Our starting design is a 68-residue minibinder, modelled against the proteinase inhibitor I42 chagasin domain-containing protein from Hyphomonadaceae.

Starting binder: MKIIKEGDFIFFILKSKSYEEAQDLMDKQYLFIEDYVKNLPRPYELKREIFFKDENGIYYIIFIYKAV

Target: MAGKSLMRAAALSVLLGLSLGGCAVDGLNTDPEVRGLSGSVSEQRLTEPRGGEEIVLSAGNTLRIELSANATTGYQWRLLPGMNDRILELMSQDYQSDLHPLGMTGVGGTAILVFRGVEEGETLIRLGYARPGAPPDVEREIAVSVIPR

The two are predicted to dock like this:
């Protein structure tokens, strides 16, 4: 009973938090300079990468990648194999049908991937846009250099 | 896999201890879930698909469907 109640509470918290998370999360951490001065975590944002971007990220900091997606077509963004998880790790991947990252007119939603720098080094993020079980129709590569804090 | 029905929502919840398994589960279980939802007595649509790693290093994959 306790495990089932906790799982339901966790699922509801995720649903409610993520549905409203943009405003609530932004409201919690509205001062990026204070976050940087505290020395704990800062976040780079990369919206609609075309591929070939080169990102420098301090260890411990995050990279947020936002991409347009339309799940009604069955297509979804996925992290493809090849990333060195000793250098960079995927923290979360979230698709929201009601979120529009560019403020542009459009049907469909947003895929959000958040990565964290782990150790110094260089690696690639490869993202593929595909139907489940099929090869990707679109690929994007982002080069990431993780540097010491 | 756990299936939780709450109001107009259905949650499909999976856990994994490895990154590679979690990515594989997202692809393979989506096909099963899509077929399951298609056979429900009323229509549902995918509202959210969430993958994250918790504080203990456990990966969660959550598919959220809402009744149309």
């Amino acid at each position: 009973m306790a495990g089932k109640s906790l799982m339901r509470a966790a699922a509801l918290s995720v649903l409610l938090g993520l549905s409203l998370g943009g405003c609530a999360v932004d409201g919690l951490n509205t001062d990026p300079e204070v976050r940087g001065l505290s020395g704990s975590v800062s976040e780079q944002r990369l919206t609609e990468p075309r591929g070939g971007e080169e990102i420098v990220l301090s260890a411990g900091n995050t990279l947020r990648i936002e991409l347009s997606a339309n799940a009604t077509t069955g297509y979804q963004w996925r992290l493809l194999p090849g990333m060195n998880d000793r250098i960079l790790e995927l923290m979360s991947q979230d698709y929201q049908s009601d979120l529009h990252p560019l403020g542009m007119t459009g049907v469909g939603g947003t895929a959000i991937l958040v990565f964290r720098g782990v150790e110094e080094g260089e690696t690639l993020i490869r993202l593929g846009y595909a139907r489940p079980g099929a090869p990707p129709d679109v690929e994007r590569e982002i080069a990431v250099s993780v540097i010491p804090r | 896999m756990k299936i939780i029905k709450e109001g107009d929502f259905i949650f499909f919840i999976l856990k994994s201890k490895s990154y590679e398994e979690a990515q594989d589960l997202m692809d393979k279980q989506y096909l099963f879930i899509e077929d399951y939802v298609k056979n429900l007595p009323r229509p549902y649509e995918l509202k959210r698909e969430i993958f994250f790693k918790d504080e203990n290093g456990i990966y969660y994959i959550i598919f959220i469907y809402k009744a149309v």

The binder's third strand pairs, backbone to backbone, with the target stretch from Gln93 to Ser97. Its helix lies across target Arg78, Leu79 and Pro132, while its other strands meet the target's N-terminal segment. Every structure and every verdict on binding here comes from computation, with no experiment behind it. The starting design is the current lead as we begin, and each variant is built from the lead and compared with it.

What happens with phenylalanine in place of Tyr19, on the binder's helix, and serine in place of Arg48, on its third strand?

Prediction: Computed binding goes down sharply, and the variant has no reliable placement on the target. Tyr19 normally rests against target Leu79 and Leu90, while Arg48 forms a salt bridge with target Asp94 and touches Leu18 and Gln96. Serine has neither the reach nor the charge of arginine, though this pair cannot tell us which mutation is responsible.

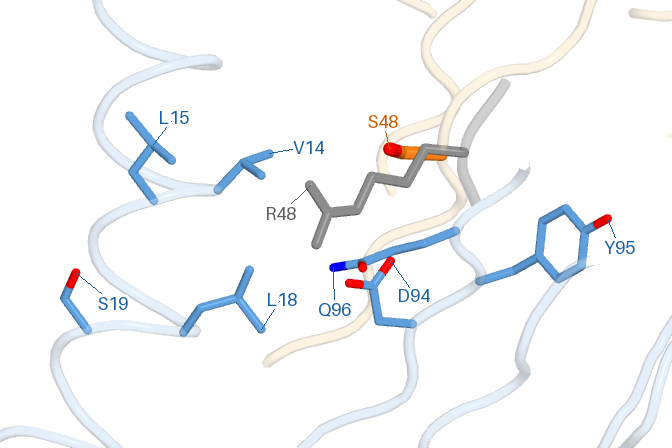
Serine in place of Arg48 near target Leu18, Asp94 and Gln96, with the old side chain gray, the new one orange and target residues blue. The close-ups each come from a single predicted structure, whose polar contacts are dashed; some don't hold up in repeat predictions, and the text doesn't count them.

How does isoleucine in place of Leu31, on the helix, compare?

Prediction: It ranks about the same, so the lead stays. Leucine touches target Pro132, whereas isoleucine finds no steady partner, which suggests that this nonpolar contact contributes little.

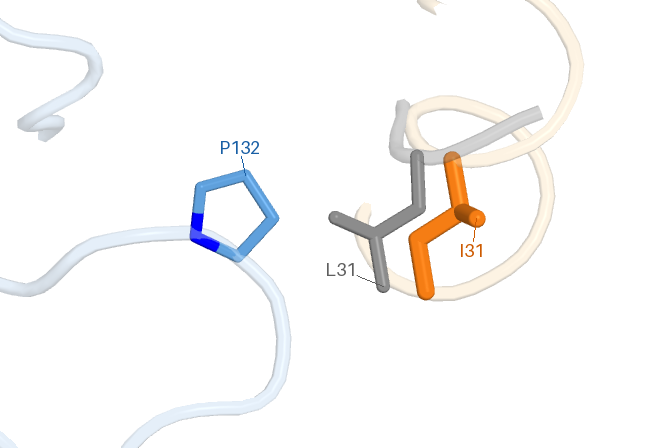
Isoleucine in place of Leu31, with target Pro132.

What about threonine in place of Arg48 and lysine in place of Ile50, both on the third strand?

Prediction: The predicted loss is large, and no trustworthy complex emerges. Threonine cannot reproduce the salt bridge to target Asp94, and lysine puts a charge where isoleucine lay against target Leu18. Either change could be costly.

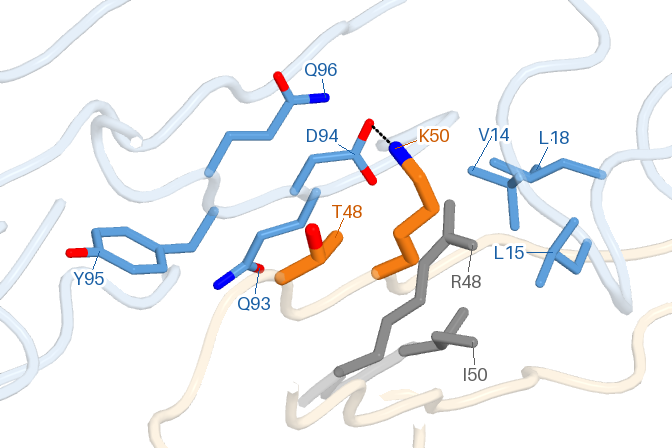
Threonine in place of Arg48 and lysine in place of Ile50, near target Leu18, Asp94 and Gln96.

Does valine in place of Phe9, on the second strand, make a difference?

Prediction: Computed binding holds about level, and the mutation is not kept. Neither side chain touches the target consistently. Elsewhere, binder Arg48 lets go of target Leu18 and binder Glu49 loses its hydrogen bond to target Gln76, apparently at little cost.

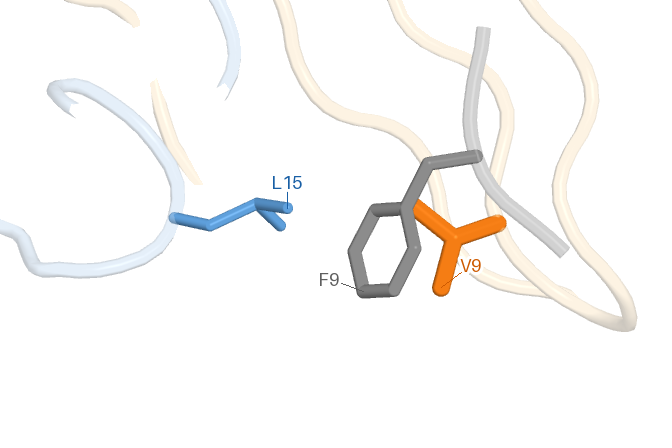
Valine in place of Phe9, with target Leu15.

Back on the third strand, what comes of threonine in place of Leu46 and tyrosine in place of Lys47?

Prediction: The variant roughly ties with the current lead, which stays. Threonine settles against target Ala71 and Tyr95, where leucine made only glancing contacts. Tyrosine keeps the backbone pairing with target Ser97 but gives up the salt bridge to Asp98. New contacts around target Thr105 also appear, so gains and losses may cancel.

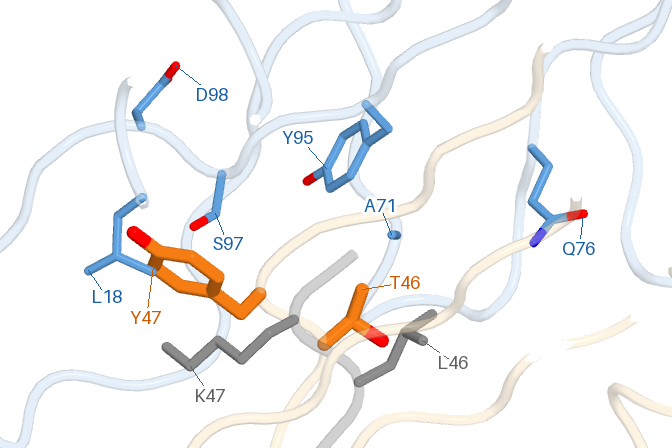
Threonine in place of Leu46 and tyrosine in place of Lys47, near target Ala71, Tyr95, Ser97 and Asp98.

What would you expect from tyrosine in place of Phe9 together with serine in place of Arg48?

Prediction: Predicted affinity falls steeply, and the binder's position becomes uncertain. Phe9 has no steady contact to lose, so suspicion rests on Arg48 and its bridge to target Asp94. Every variant lacking that arginine has fared badly so far, though each carries a second mutation.

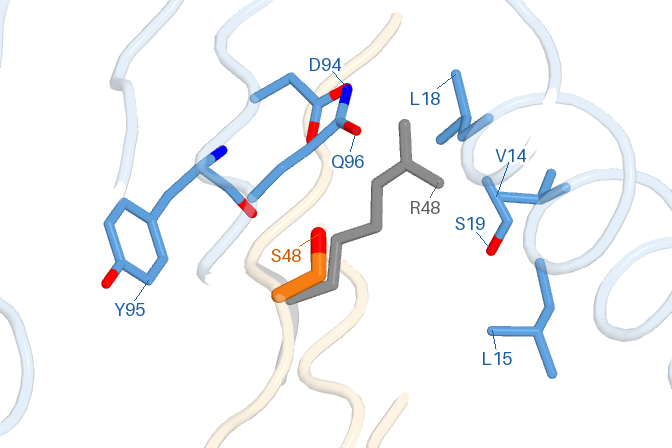
Serine in place of Arg48, overlaid on the lead's pose near target Leu18, Asp94 and Gln96.

How does the helix take methionine in place of Leu31?

Prediction: Predicted affinity hardly moves, and leucine stays. Like isoleucine, the flexible methionine loses touch with target Pro132, further evidence that position 31 carries little of the interface.

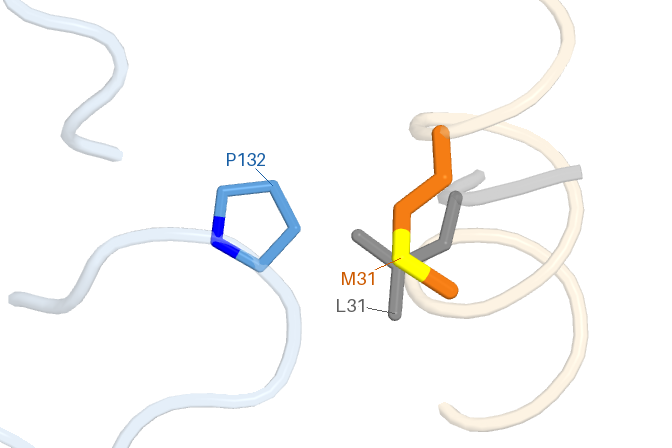
Methionine in place of Leu31, with target Pro132.

What follows from histidine in place of Lys47 and tryptophan in place of Lys53, toward opposite ends of the third strand?

Prediction: This variant is far inferior by the score, with no dependable binding arrangement. Lys47 pairs with target Asp98 and Lys53 with target Glu89, and largely neutral rings are poor partners for those acids. The Asp98 bridge was lost earlier without a net penalty, so the cause may be the change at position 53 or the removal of both charges.

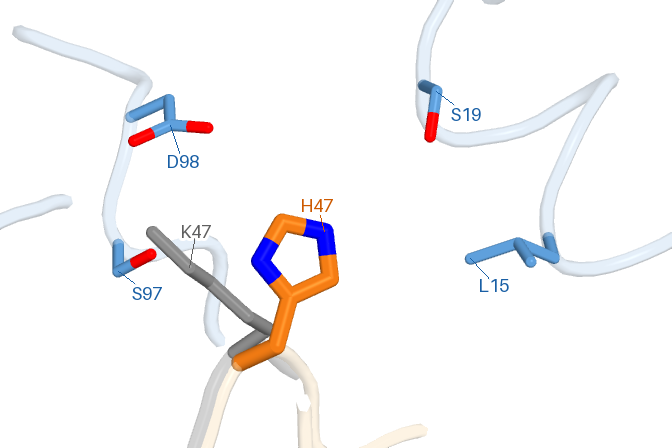
Histidine in place of Lys47, overlaid on the lead's pose near target Ser97 and Asp98.

And in the middle of that strand, what of isoleucine in place of Glu49 and leucine in place of Phe51?

Prediction: Computed binding goes up sharply, and this variant becomes the current lead. Glu49 had a hydrogen bond to target Gln76 and a salt bridge to Arg78; isoleucine instead lies against target Tyr95. Leucine gives up phenylalanine's packing with target Leu90, Ser92 and Gln93. Both positions keep their backbone pairing, and binder Tyr19 gains hydrogen bonds to target Gln93 and the Leu79 backbone.

Beta-branched isoleucine suits a strand and offers the tyrosine ring a nonpolar face, while the smaller leucine may leave Tyr19 room to settle. This variant alone cannot divide the credit.

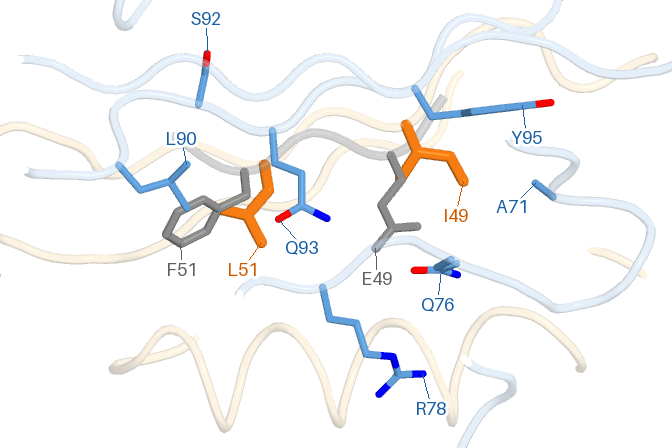
Isoleucine in place of Glu49 and leucine in place of Phe51, near target Arg78, Leu90, Gln93 and Tyr95.

What does valine in place of Arg48 do on its own?

Prediction: It ranks far worse, and the model cannot place it with confidence. In the current lead, arginine bridges to target Asp94 and lies along Gln96. Valine suits a strand but is short and uncharged. With no second mutation involved, we can infer that arginine's reach, charge or both matter here.

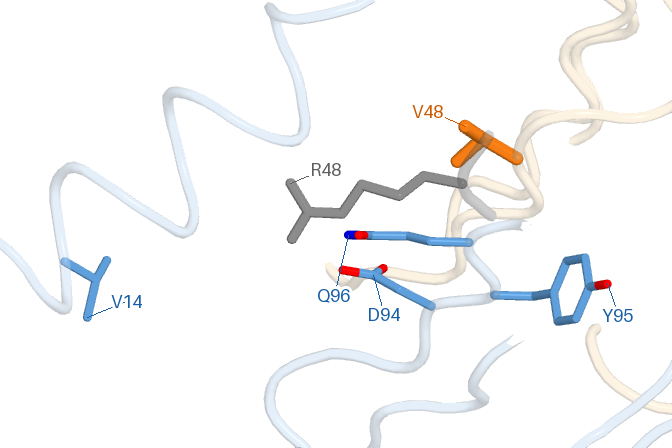
Valine in place of Arg48, near target Asp94, Tyr95 and Gln96.

Returning to the helix, how does leucine in place of Tyr30 fare?

Prediction: There is no clear predicted gain or loss, and tyrosine stays. It only grazes target Ala71 and Thr72, and leucine only grazes Gln76, so little seems to be at stake.

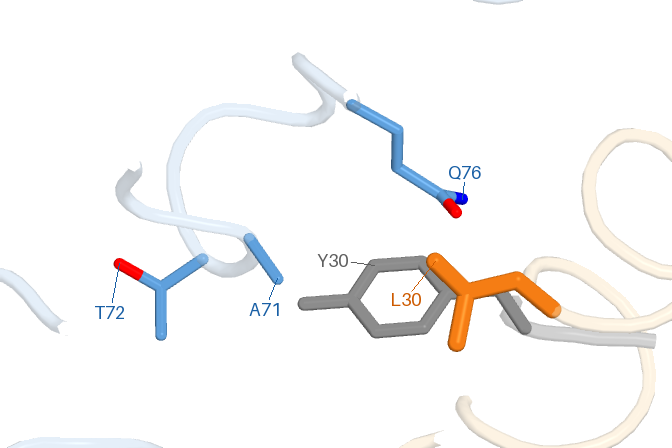
Leucine in place of Tyr30, near target Ala71, Thr72 and Gln76.

What about methionine in place of Ile13, on the second strand?

Prediction: The two are about equal by the score, so the lead is unchanged. Isoleucine brushes target Met7 and Ala11, and methionine brushes only Ala11. One marginal nonpolar contact appears to serve as well as another.

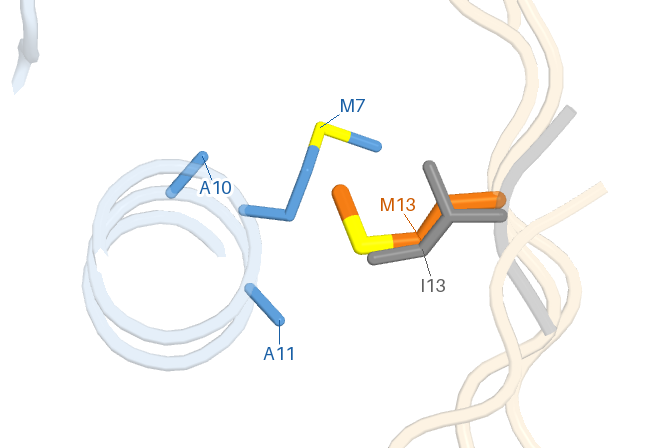
Methionine in place of Ile13, near target Met7, Ala10 and Ala11.

Where do we land with tryptophan in place of Phe9 and glutamine in place of Lys47?

Prediction: Computed binding goes down. Position 9 still has no steady partner. Glutamine preserves the backbone pairing with target Ser97 but loses a further hydrogen bond to it, along with the salt bridge and packing at Asp98. The missing charge is a plausible cause, yet the earlier Tyr47 variant tied without it, perhaps helped by its new contacts, and tryptophan cannot be ruled out.

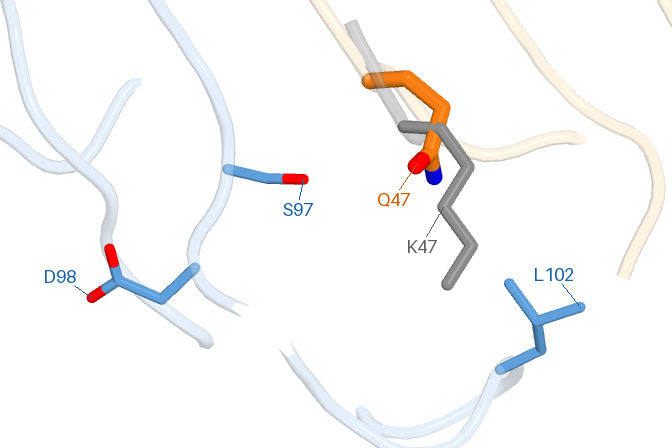
Glutamine in place of Lys47, near target Ser97, Asp98 and Leu102.

On the fourth strand, what is the effect of tyrosine in place of Phe63?

Prediction: The variant ranks better and becomes the current lead. The mutation adds a hydroxyl to the ring, but neither residue is in steady contact with the target, so the contacts do not explain the gain.

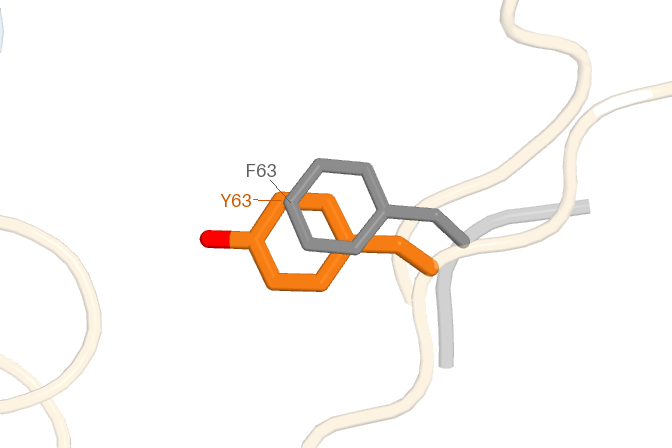
Tyrosine in place of Phe63, with no target residue near enough to draw.

What happens with valine in place of Asp27, on the helix?

Prediction: Predicted affinity falls a long way. Aspartate forms a salt bridge with target Arg78, nestles against Pro132 and Gly133, and hydrogen-bonds to the Gly133 backbone. Valine retains only the Pro132 contact, and binder Tyr19 also loses its bond to target Leu79. This site appears to want a small, charged hydrogen-bond acceptor.

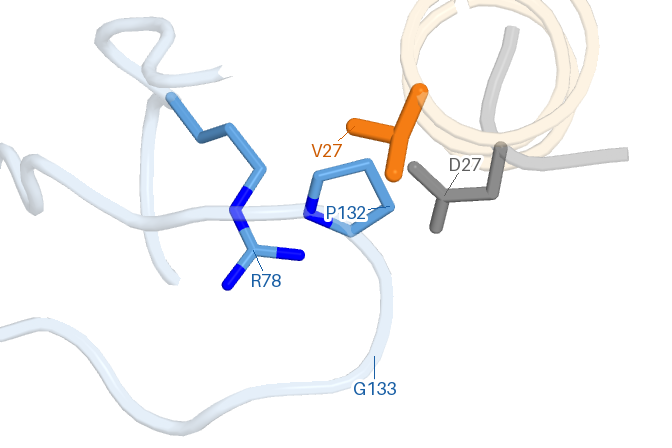
Valine in place of Asp27, near target Arg78, Pro132 and Gly133.

What if we put phenylalanine in place of Leu51, restoring the starting residue?

Prediction: The result is a large predicted loss. The backbone still pairs with target Gln93, and the ring adds packing against it. However, binder Tyr19 loses its hydrogen bond to that glutamine, and binder Asp27 loses its bond to target Gly133. Leucine therefore matters in the current lead, possibly because a bulkier side chain disturbs the seating of the helix.

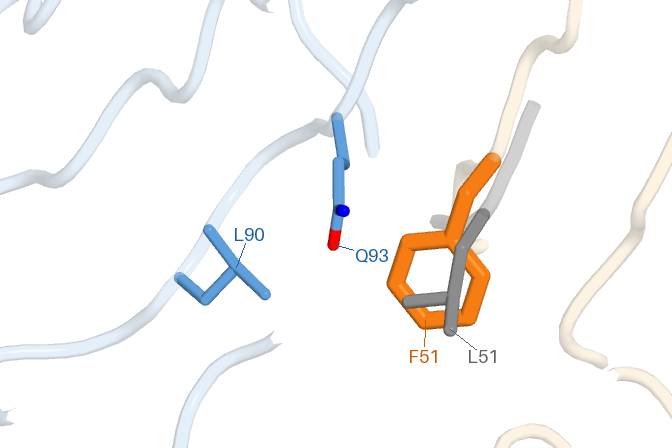
Phenylalanine in place of Leu51, near target Leu90 and Gln93.

And aspartate in place of Leu51?

Prediction: By the score, it is far inferior. Aspartate also keeps the backbone pairing and touches target Gln93, and again the bond from binder Tyr19 to Gln93 disappears. Bulk cannot explain both results; the position probably needs a side chain that is nonpolar as well as moderate in size.

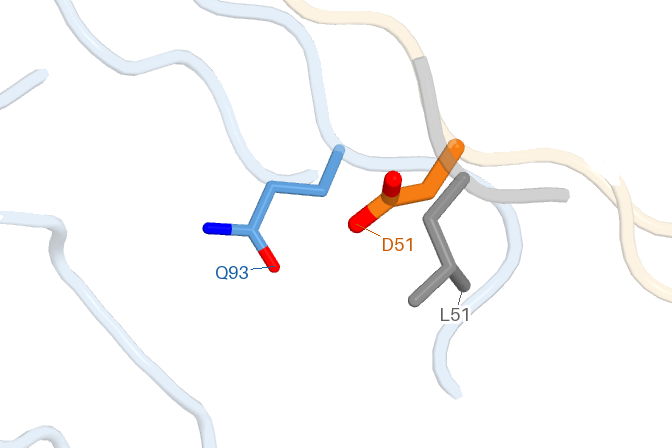
Aspartate in place of Leu51, with target Gln93.

How does tryptophan in place of Tyr59, on the fourth strand, compare?

Prediction: Predicted affinity rises, making this the current lead. Tyrosine had no lasting target contact, whereas tryptophan reaches target Leu90, and binder Tyr19 now also packs against target Gln93. The larger ring plausibly covers nonpolar surface that tyrosine left open.

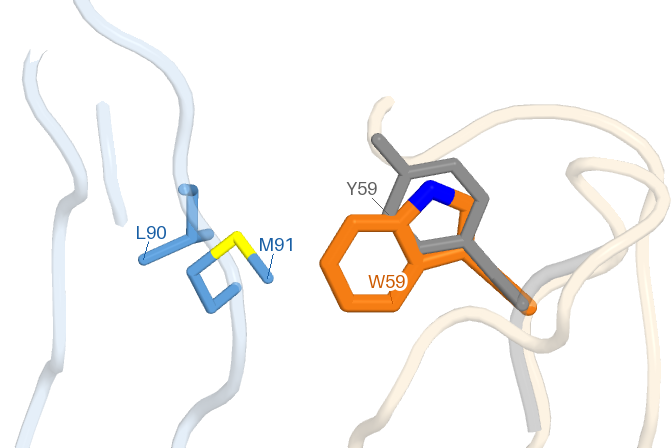
Tryptophan in place of Tyr59, near target Leu90 and Met91.

What comes of glutamine in place of Asp27?

Prediction: It ranks worse, and aspartate stays. Glutamine still lies against target Pro132 and Gly133 but makes neither the Arg78 salt bridge nor the Gly133 hydrogen bond. Taken with valine, this suggests that packing alone cannot stand in for the short carboxylate.

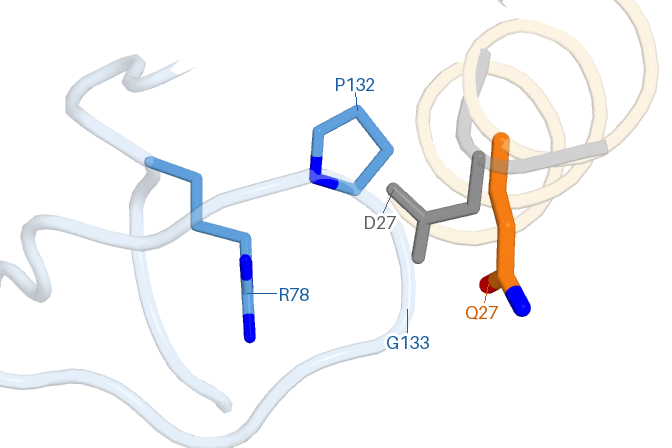
Glutamine in place of Asp27, near target Arg78, Pro132 and Gly133.

The best design overall carries isoleucine in place of Glu49, leucine in place of Phe51, tryptophan in place of Tyr59 and tyrosine in place of Phe63. It ranks far better than the start, and its interface is modelled with confidence.

Final binder: MKIIKEGDFIFFILKSKSYEEAQDLMDKQYLFIEDYVKNLPRPYELKRIILFKDENGIWYIIYIYKAV

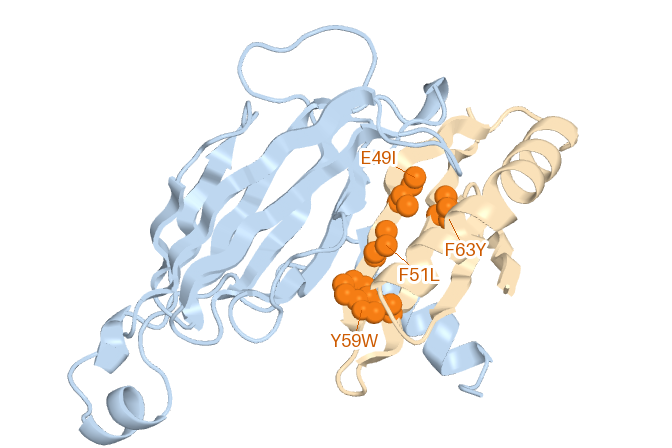
The final complex, with the target pale blue, the binder pale orange and the side chains that differ from the start as orange spheres.

So what does this target want from a binder? The predictions favor a strand whose backbone pairs with target Gln93, Tyr95 and Ser97, with positive side chains facing the nearby acids. Binder Arg48, opposite target Asp94, has the strongest support. Binder Lys47 and Lys53, opposite target Asp98 and Glu89, look worth keeping, though they were changed only alongside other mutations.

In the middle of that strand, the predictions favor medium-sized aliphatic residues: Leu51, which has direct support, and Ile49 against target Tyr95, which was never tested alone. On the helix, they favor Asp27 engaging target Arg78 and Gly133, with Tyr19 positioned to hydrogen-bond to target Leu79 and Gln93. On the fourth strand, they favor Trp59 against target Leu90 and, for reasons the contacts leave open, Tyr63.

The changes predicted to hurt are a short neutral residue at binder position 48, a neutral one at 27, and an aromatic or acidic one at 51. The nonpolar swaps tried singly at positions 9, 13, 30 and 31 make little difference to computed binding.